Side-chain changes in an antibody Fv modeled against UPF0237 protein GT601_13760

The target is the UPF0237 protein GT601_13760 from Acidaminobacter sp., and the sequence used may represent one domain of it.

Target sequence: MGAIQLKAVITVLGKDRPGIIAKIATALYEREVNIDDISQTIMQGLFTMVMIVDLGKLNTNIEELQAKMQEVENELGMQIRVKREEVFTAMHQI

Starting Fv: VH: EVQLVESGGGLVKPGGSLRLSCAASGFTISEYRMHWVRQAPGKGLEWVSSISGSRNNTYYADSVKGRFTISRDNSGNSLFLQMNSLRVEDTAVYYCAREVEYYDDDGDVPLLGNWGQGTLVTVSS VL: QSVLTQTPSASGTPGQRVTISCSGSRSIIGYSYVYWFQQFPGAAPQLLIYRDDERPSGVPARFSGSKSDTSASLAISGLRSEDEAHYYCAALNFKRLQTVFGGGTKVTVL

Computed backbone of the complex, before any changes:
């Protein structure tokens, strides 16, 4: 018997500007989404970021989270993608 | 008008228990993340616990985890903190506070914008 | 030790500018909004600055906030005797979904 852990990968790409991470992270916090890991790079004014997030306590659904990220995307003029990643925990098998 | 009124503080011996209450008025308590924050005499603010508005997820500082339980009674519009196995270092004024989770445009929502007056808990032999 | 480290005290004379610092990791300060609270003796804290640099209604413009990846600052310009209080920074720990406070700064008006 196995369990599915609910994780997502959020990718952010666009022109570097103040407050990118804080705005995204606040939206995740309000939906009770933990940020497990962040990797970001700024190359010649281009901001790129990958977040690994935990959806286990998500207080809404993935569609609402994606809609909120689209709202943030439009406000910031950036590309934000949310891709759910399913992770099987070890199954007990005899 | 938003008001938060804490009660239930008092003197208790180490190992004892107390239940703090926070009566809310001017808003519906179930719609907001609510917090307990404490301040030992002459010391700074220490976050203790929170409860979310939508799913009743609870969060605790490491110093109180396993001993304190945050809860909410929506019919009475009240927040609670059950404190068990109290220690001398739990002596503090305990505040309840509202986190405004309501989103308007651009999230102009102040974190911990409403506080009660606090209630004193003294843990002493 | 606090996750957010504040200078323990600051002082100035009326009319001077006083700056209070709040230091932390990029994962706390850089990744979240910073909030500032003012607390007078015997009173509950009051929100002074939210979302790094915004003032709630009723907070005078002489209070201002700013932030970098690992540090936040509260500046009080035109210092007045009524500004004598404790000031606390706060931020969200997004890995634990918890609020953290700095240790506080006592501002003394000389």
């Amino acid at each position: 018997m196995g369990a599915i852990q609910l994780k997502a990968v959020i990718t952010v790409l666009g022109k570097d500007r103040p407050g990118i991470i804080a705005k995204i992270a606040t939206a995740l916090y309000e939906r009770e989404v933990n940020i497990d890991d962040i990797s970001q790079t700024i190359m010649q004014g281009l901001f790129t970021m990958v977040m690994i997030v935990d959806l286990g306590k998500l207080n809404t659904n993935i569609e609402e989270l994606q809609a909120k990220m689209q709202e943030v995307e439009n406000e910031l003029g950036m590309q934000i993608r949310v891709k759910r990643e399913e992770v099987f925990t070890a199954m007990h098998q005899i | 008008e938003v008001q938060l009124v804490e009660s239930g503080g008092g003197l208790v011996k180490p190992g004892g228990s107390l239940r703090l209450s926070c009566a809310a008025s001017g808003f519906t308590i179930s719609e907001y993340r609510m917090h307990w924050v404490r301040q030992a005499p002459g010391k700074g603010l220490e976050w203790v616990s929170s409860i979310s508005g939508s799913r009743n997820n609870t969060y605790y500082a490491d110093s109180v985890k396993g001993r304190f339980t945050i809860s909410r009674d929506n019919s009475g519009n009240s927040l609670f903190l059950q404190m068990n196995s109290l220690r001398v270092e739990d002596t503090a004024v305990y505040y309840c506070a509202r986190e405004v989770e309501y989103y308007d445009d651009d999230g102009d929502v102040p974190l911990l914008g409403n506080w009660g007056q606090g209630t004193l808990v003294t843990v002493s032999s | 030790q606090s996750v957010l480290t504040q200078t323990p005290s600051a002082s100035g004379t009326p009319g001077q500018r006083v700056t209070i610092s709040c230091s932390g990791s990029r994962s706390i300060i850089g990744y979240s909004y910073v909030y500032w609270f003012q607390q007078f003796p015997g009173a509950a804290p009051q929100l002074l600055i939210y979302r790094d640099d915004e003032r709630p209604s009723g907070v005078p413009a002489r209070f201002s906030g700013s932030k970098s990846d690992t540090s936040a600052s509260l500046a009080i310009s035109g210092l007045r005797s009524e500004d004598e209080a404790h000031y606390y920074c706060a931020a969200l720990n997004f890995k634990r979904l918890q609020t953290v406070f700095g240790g506080g700064t006592k501002v003394t008006v000389l």

The site comprises a helix bearing I21 to E30, a short loop at E32 and V33, the strand that begins at N34, and a separate loop around K57 to N59. Binder residues carry the prefix H: or L: for the heavy or light chain, target residues have no prefix, and numbering is sequential along each chain. All structures and binding outcomes here are predictions from modeled complexes, not measurements. Each mutant is made from, and compared with, the best design so far, called the incumbent, which is initially the starting Fv.

Mutant 1. L:F94->T + L:R96->K changes two residues of CDR-L3. L:F94 lies against A25, T26, Y29 and I35 and makes a backbone-to-backbone hydrogen bond with I35, whereas L:R96 only grazes N34. The pair is expected to hurt binding greatly and is not kept. The mutant cannot be placed reliably on the target. Loss of the ring that bridges helix and strand is the likelier cause, although this pair alone cannot separate the two changes.

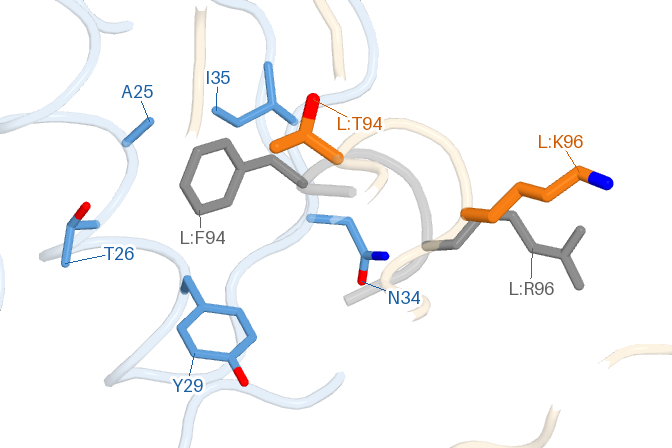
L:F94->T + L:R96->K laid onto the incumbent's pose near A25, T26, Y29, N34 and I35, with old side chains gray, new ones orange and target residues blue. The close-ups each come from a single predicted structure, whose polar contacts are dashed; the discussion ignores those that don't recur across predictions.

Mutant 2. H:Y59->I replaces a CDR-H2 tyrosine that hydrogen-bonds to E32. This is expected to hurt, and the tyrosine stays. The modeled complex is too uncertain to assign new contacts. Isoleucine is shorter and has no hydroxyl, so the E32 carboxylate presumably loses a partner.

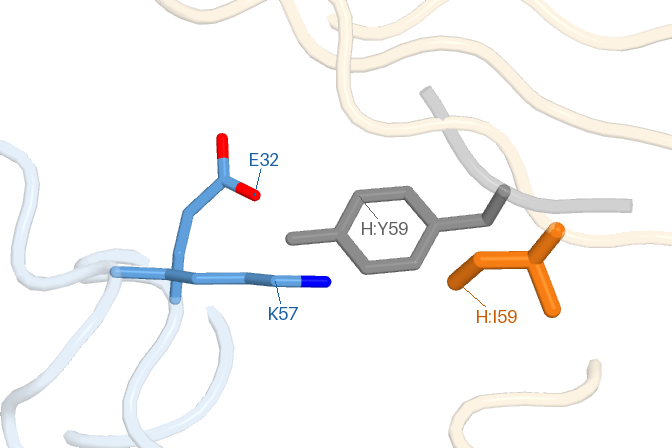
H:Y59->I with E32 and K57.

Mutant 3. L:Y33->E falls in CDR-L1, where the tyrosine rests against A22 and T26 on the helix. The substitution is expected to hurt badly and is discarded. No dependable binding geometry emerges. A carboxylate is costly to strip of water and probably makes a poor cover for these small, uncharged residues, even with K23 nearby.

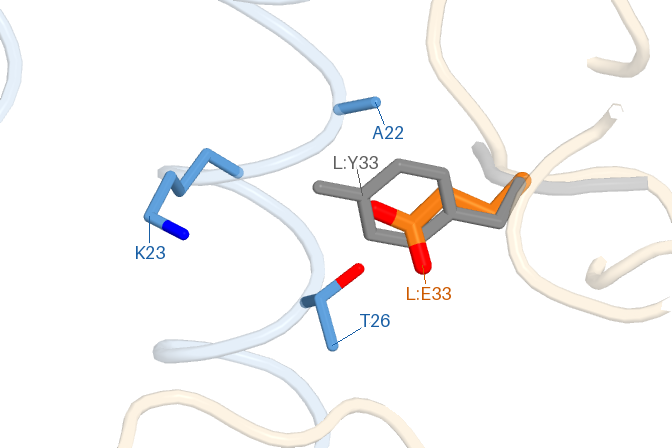
L:Y33->E laid onto the incumbent's pose beside A22, K23 and T26.

Mutant 4. H:R33->G removes a CDR-H1 side chain with several roles. The arginine hydrogen-bonds to both the backbone and the side chain of Y29, lies against Y29 and E32, and forms a salt bridge with E32. Its removal is expected to hurt severely, so the incumbent stands. The mutant's position on the target is unresolved. Glycine can replace none of the side-chain interactions, which suggests that the arginine anchors the end of the helix and the adjoining loop.

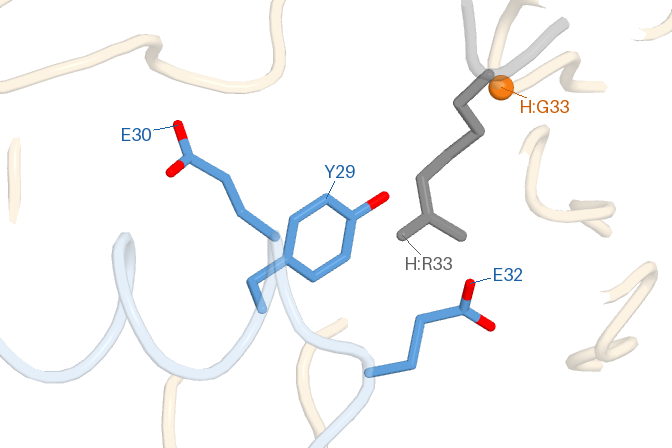
H:R33->G with Y29, E30 and E32.

Mutant 5. H:R55->D + L:S32->T pairs a charge reversal in CDR-H2 with a conservative change in CDR-L1. H:R55 hydrogen-bonds to the L58 backbone and touches N59, while L:S32 just brushes A22. Predicted binding is about the same, and neither change is kept. H:D55 still touches N59 but brings a negative charge close to E32, and L:T32 has no consistent contact. Elsewhere, H:P110 settles against T26 and Y29, and L:Y33 loses T26. Either these shifts offset one another or both positions matter little.

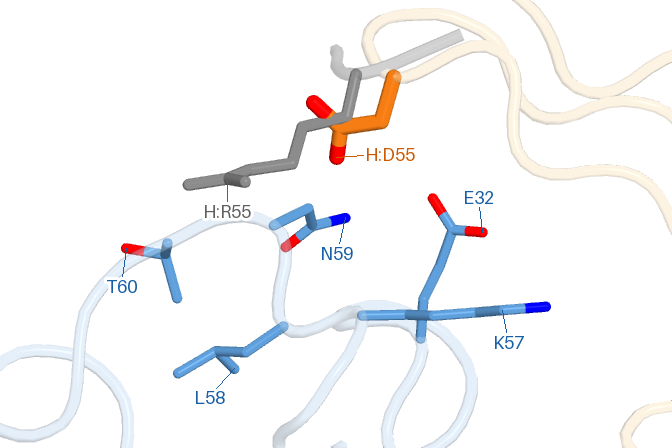
H:R55->D with E32, K57, L58, N59 and T60.

Mutant 6. H:R33->N + L:K95->I alters the arginine that engages Y29 and E32, along with a CDR-L3 lysine that makes a backbone hydrogen bond to N34. Together they are expected to hurt considerably, and both are dropped. The model settles on no trustworthy arrangement. Asparagine can donate hydrogen bonds but lacks the reach and charge of arginine. That could account for the result, given mutant 4, but the share due to L:K95->I is unknown.

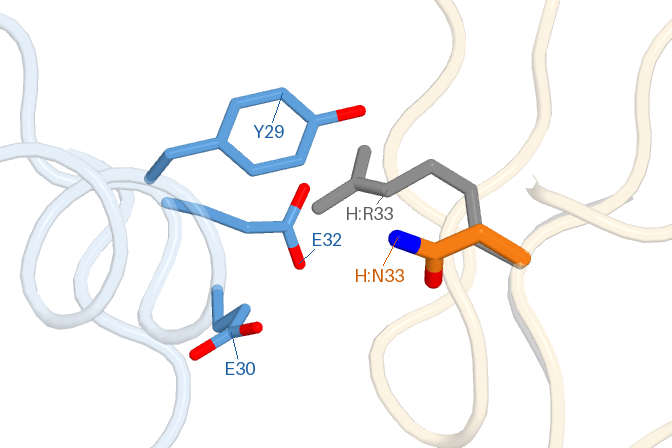
H:R33->N laid onto the incumbent's pose near Y29, E30 and E32.

Mutant 7. L:Y31->N exchanges a CDR-L1 tyrosine that contacts I21 on the helix and I38 on the strand. The change is expected to hurt and is set aside. Its contacts cannot be read with confidence. The two isoleucines offer a nonpolar surface that a small, polar amide is probably unable to cover.

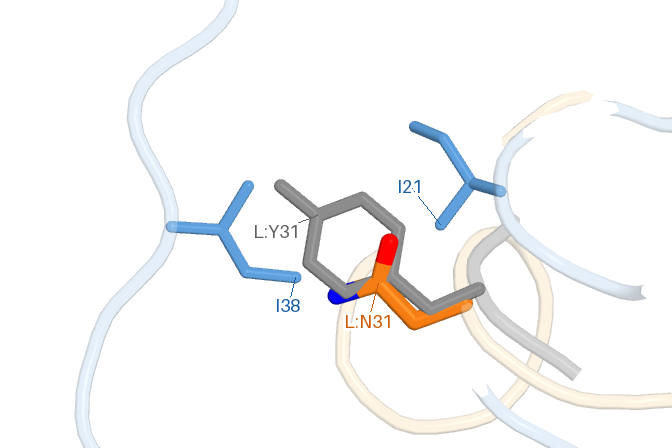
L:Y31->N laid onto the incumbent's pose beside I21 and I38.

Mutant 8. L:L92->W enlarges a CDR-L3 leucine whose only target contact is Y29. Tryptophan is expected to hurt here, so the leucine remains. The docking of this mutant is uncertain. Y29 is already surrounded by H:R33, H:E99, L:F94 and L:L97, and there may be no room for an indole among them.

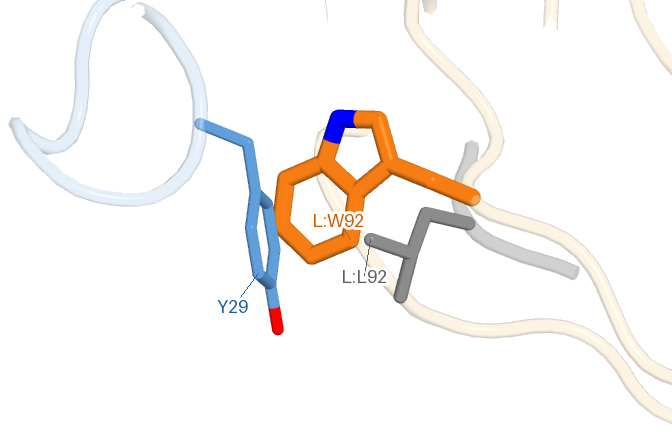
L:L92->W laid onto the incumbent's pose next to Y29.

Mutant 9. H:R33->V + H:N57->V puts valine in place of two partners of E32. H:R33 supplies the salt bridge and also holds Y29. H:N57, in CDR-H2, touches E32 and K57 and hydrogen-bonds to E32 and the K57 backbone. The combination is expected to hurt greatly and is rejected, with no well-defined complex to inspect. Valine offers the carboxylate neither a charge nor a side-chain donor. Every mutant lacking H:R33 fares similarly, so this result says little about position H:57 itself.

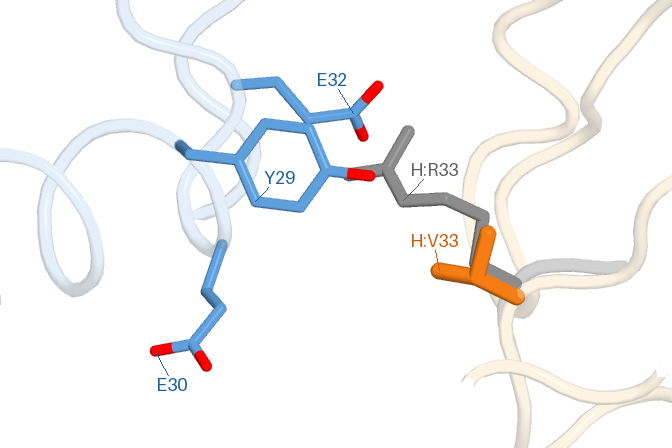
H:R33->V laid onto the incumbent's pose near Y29, E30 and E32.

Mutant 10. L:F94->T is now made alone, replacing the ring that spans A25, T26, Y29 and I35. It is expected to hurt greatly and is not retained. Again the binding mode is indeterminate. This change is thus sufficient for a loss like that of mutant 1, without L:R96->K. Threonine could in principle keep the backbone hydrogen bond to I35, so the missing nonpolar bulk is the likely cause.

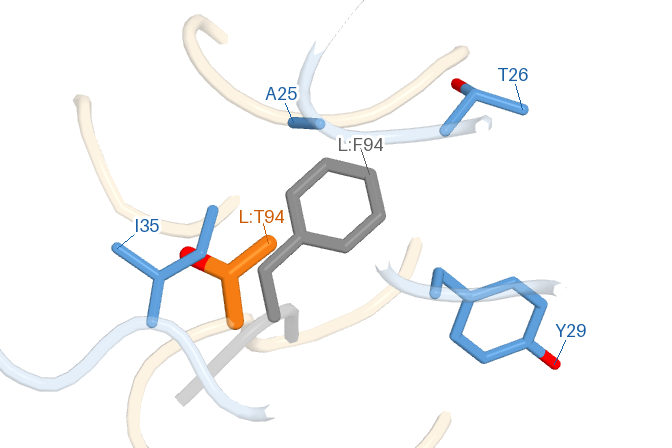
L:F94->T laid onto the incumbent's pose among A25, T26, Y29 and I35.

Mutant 11. L:L92->S puts a small, polar residue where leucine meets Y29. This is expected to hurt, and the incumbent is unchanged. The model gives no reliable placement. Serine probably leaves a gap beside the tyrosine ring. Taken with mutant 8, this suggests a space that accepts neither much more nor much less than leucine.

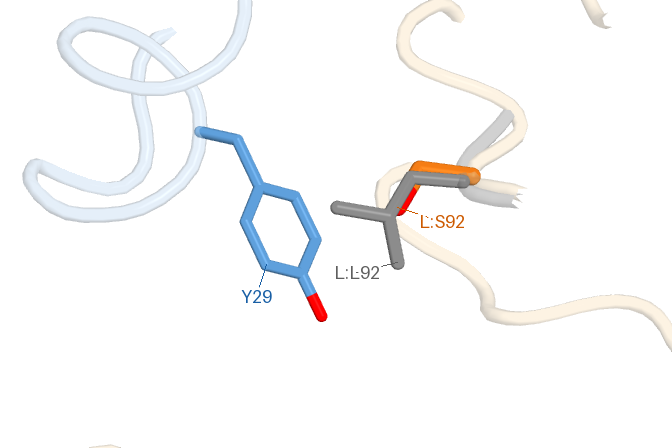
L:L92->S next to Y29.

Mutant 12. L:L92->I replaces the same leucine, in contact with Y29, by its isomer. The change is expected to help greatly, and the mutant becomes the incumbent. L:I92 also lies against Y29. Elsewhere, H:S52 and H:N57 lose their hydrogen bonds to E32, and H:N57 no longer rests against it. These contacts do not explain the gain. Isoleucine keeps the volume and nonpolar character of leucine, and its branch nearer the backbone may fit the space or support CDR-L3 better.

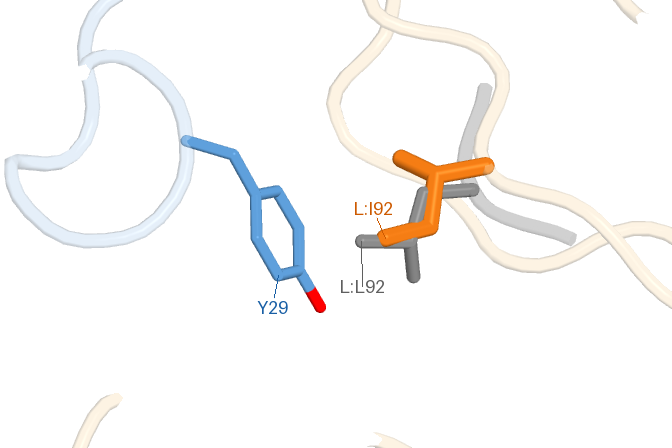
L:L92->I next to Y29.

Mutant 13. H:Y102->H changes a CDR-H3 residue that only skims E30. It is expected to make little difference and is not adopted. The histidine is equally marginal to E30, consistent with a position at the rim of the site. H:S52 and H:N57 regain the E32 contacts lost in mutant 12 with no predicted benefit, which suggests that those contacts count for little.

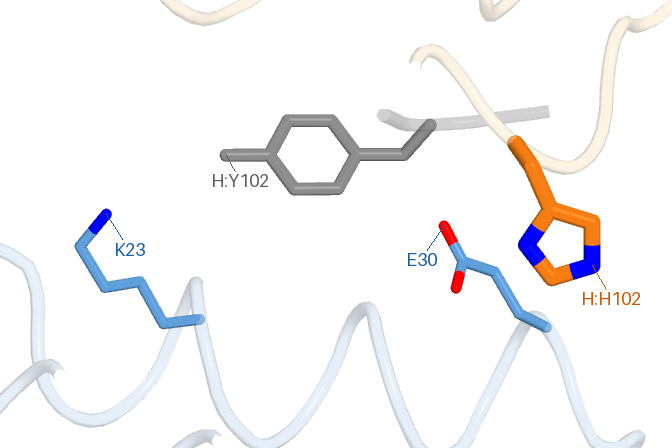
H:Y102->H with K23 and E30.

Mutant 14. H:S52->A removes the hydroxyl from a CDR-H2 serine that, in the incumbent, scarcely reaches E32. This is expected neither to help nor to hurt, and the serine stays. Alanine has the same faint contact. H:E101 gains contact with E30 and H:D106 a backbone hydrogen bond to K23, while H:R55 moves off L58 and N59. The hydroxyl appears dispensable, perhaps because H:R33 and H:Y59 already serve E32.

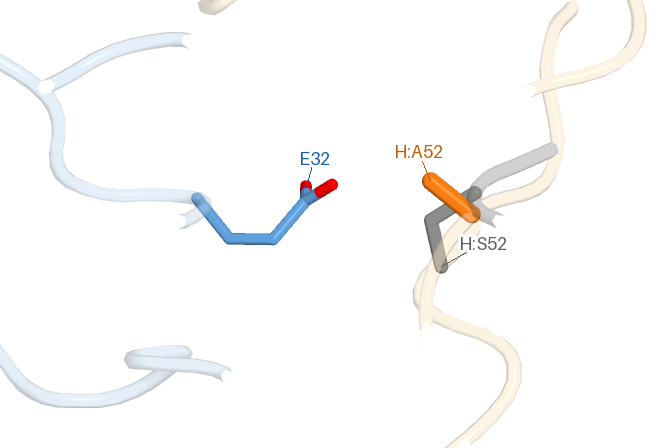
H:S52->A next to E32.

Mutant 15. H:N57->Y enlarges a CDR-H2 residue that now leans on K57 but no longer on E32. Tyrosine is expected to help, and it is carried forward alongside L:I92. H:Y57 lies against both E32 and K57, while H:R55 gives up its contact with L58, including the backbone hydrogen bond. The ring probably bridges the two target loops by covering the aliphatic parts of the glutamate and lysine side chains.

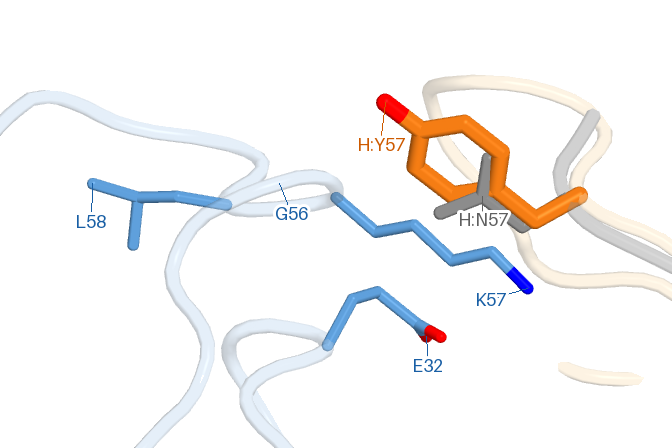
H:N57->Y with E32, G56, K57 and L58.

Mutant 16. L:L97->R introduces a charge in CDR-L3, where leucine nestles among Y29, E32, V33 and N34. The change is expected to hurt badly and is discarded. The arginine nevertheless forms a salt bridge with E32, hydrogen-bonds to the backbones of Y29 and V33, and still touches Y29 and E32. H:R55 also recovers its bond to L58. However, the close fit against V33 and N34 is gone, L:F94 loses its backbone hydrogen bond to I35, and L:R51 sits near the like-charged K23. The new polar bonds probably cannot repay the burial of a charge and the disturbed pairing of CDR-L3 with the strand.

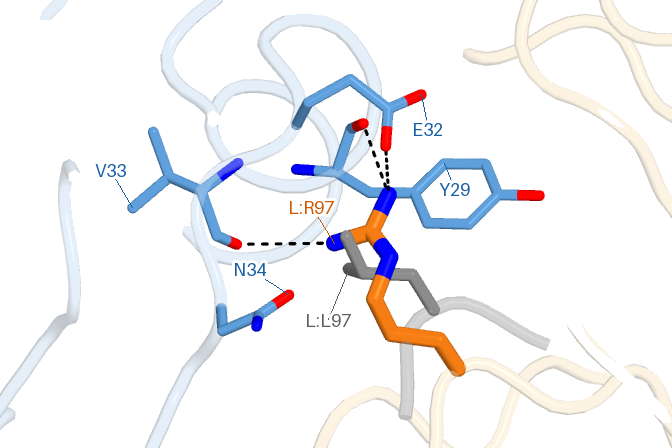
L:L97->R with Y29, E32, V33 and N34.

Mutant 17. H:E101->L + L:Y31->W changes opposite sides of the site. H:E101, in CDR-H3, makes only glancing contact with E30, and L:Y31 covers I21 and I38. The pair is expected to help, and both changes enter the incumbent. H:L101 rests against E30, while L:W31 keeps I21 and I38 and extends to I35 and D37. H:D108 also gains a salt bridge with K68. Leucine removes a negative charge near E30, and the indole covers more of the surface where asparagine fares poorly. Either or both could underlie the gain, since neither is tested alone.

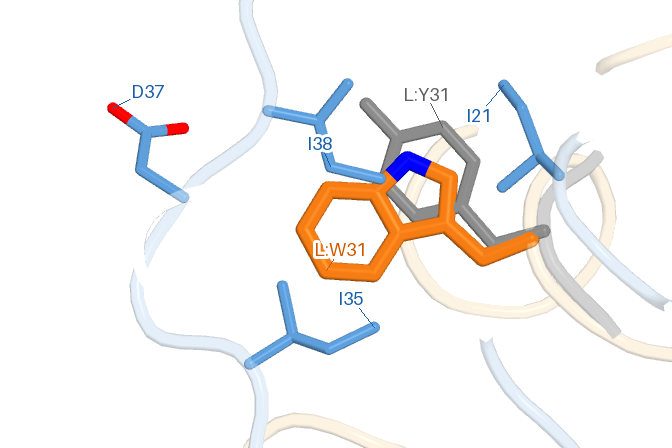
L:Y31->W with I21, I35, D37 and I38.

Mutant 18. L:N93->D adds a charge at a CDR-L3 position with no persistent target contact. It is expected to leave binding essentially unchanged and is not kept. The aspartate likewise stays clear of the target, which probably explains why the charge is tolerated.

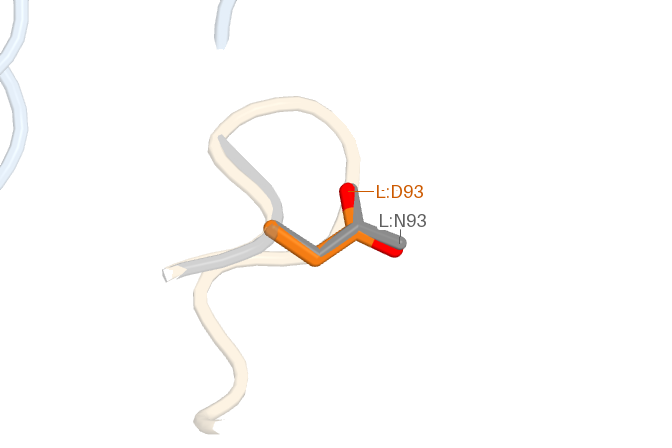
L:N93->D, with no target residue close enough to be drawn.

The best design overall is mutant 17, which carries H:N57->Y + H:E101->L + L:Y31->W + L:L92->I. It is predicted to bind far better than the starting Fv, and its interface is modeled with confidence.

Final Fv: VH: EVQLVESGGGLVKPGGSLRLSCAASGFTISEYRMHWVRQAPGKGLEWVSSISGSRNYTYYADSVKGRFTISRDNSGNSLFLQMNSLRVEDTAVYYCAREVLYYDDDGDVPLLGNWGQGTLVTVSS VL: QSVLTQTPSASGTPGQRVTISCSGSRSIIGWSYVYWFQQFPGAAPQLLIYRDDERPSGVPARFSGSKSDTSASLAISGLRSEDEAHYYCAAINFKRLQTVFGGGTKVTVL

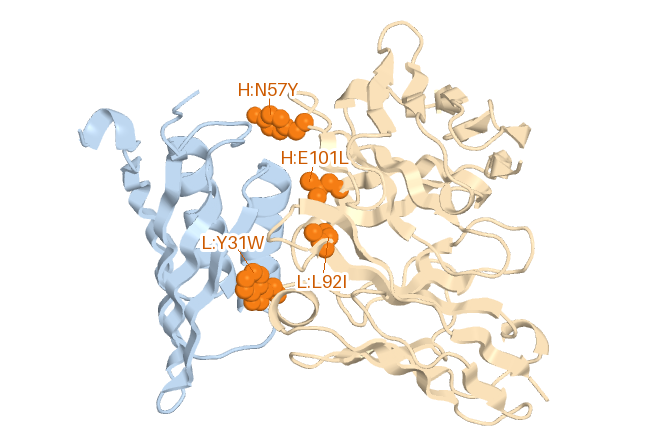
The whole final complex, with the target pale blue, the binder pale orange and side chains that differ from the start shown as orange spheres.

The predictions favor a binder that encloses Y29 with well-fitted nonpolar side chains and gives E32 suitable polar partners. In CDR-L3, this means an aromatic ring at L:94 between helix and strand, leucine at L:97, and a medium-sized aliphatic residue at L:92, where isoleucine is the best of those tried. In the heavy chain, arginine at H:33 ties Y29 to E32, tyrosine at H:59 hydrogen-bonds to E32, and tyrosine at H:57 spans E32 and K57. CDR-L1 is best served by aromatics, with tyrosine at L:33 over A22 and T26 and a large ring at L:31 over I21 and I38. Tryptophan at L:31 and leucine at H:101 are supported only as a pair.

The changes tried at H:52, H:55, H:102, L:32 and L:93 make little predicted difference. The models disfavor replacing H:R33 or H:Y59 with residues that lack their reach and polar groups, shrinking the rings at L:31 and L:94, and overfilling or underfilling L:92. They also disfavor charges at L:33 and L:97, even where the charge creates a new salt bridge.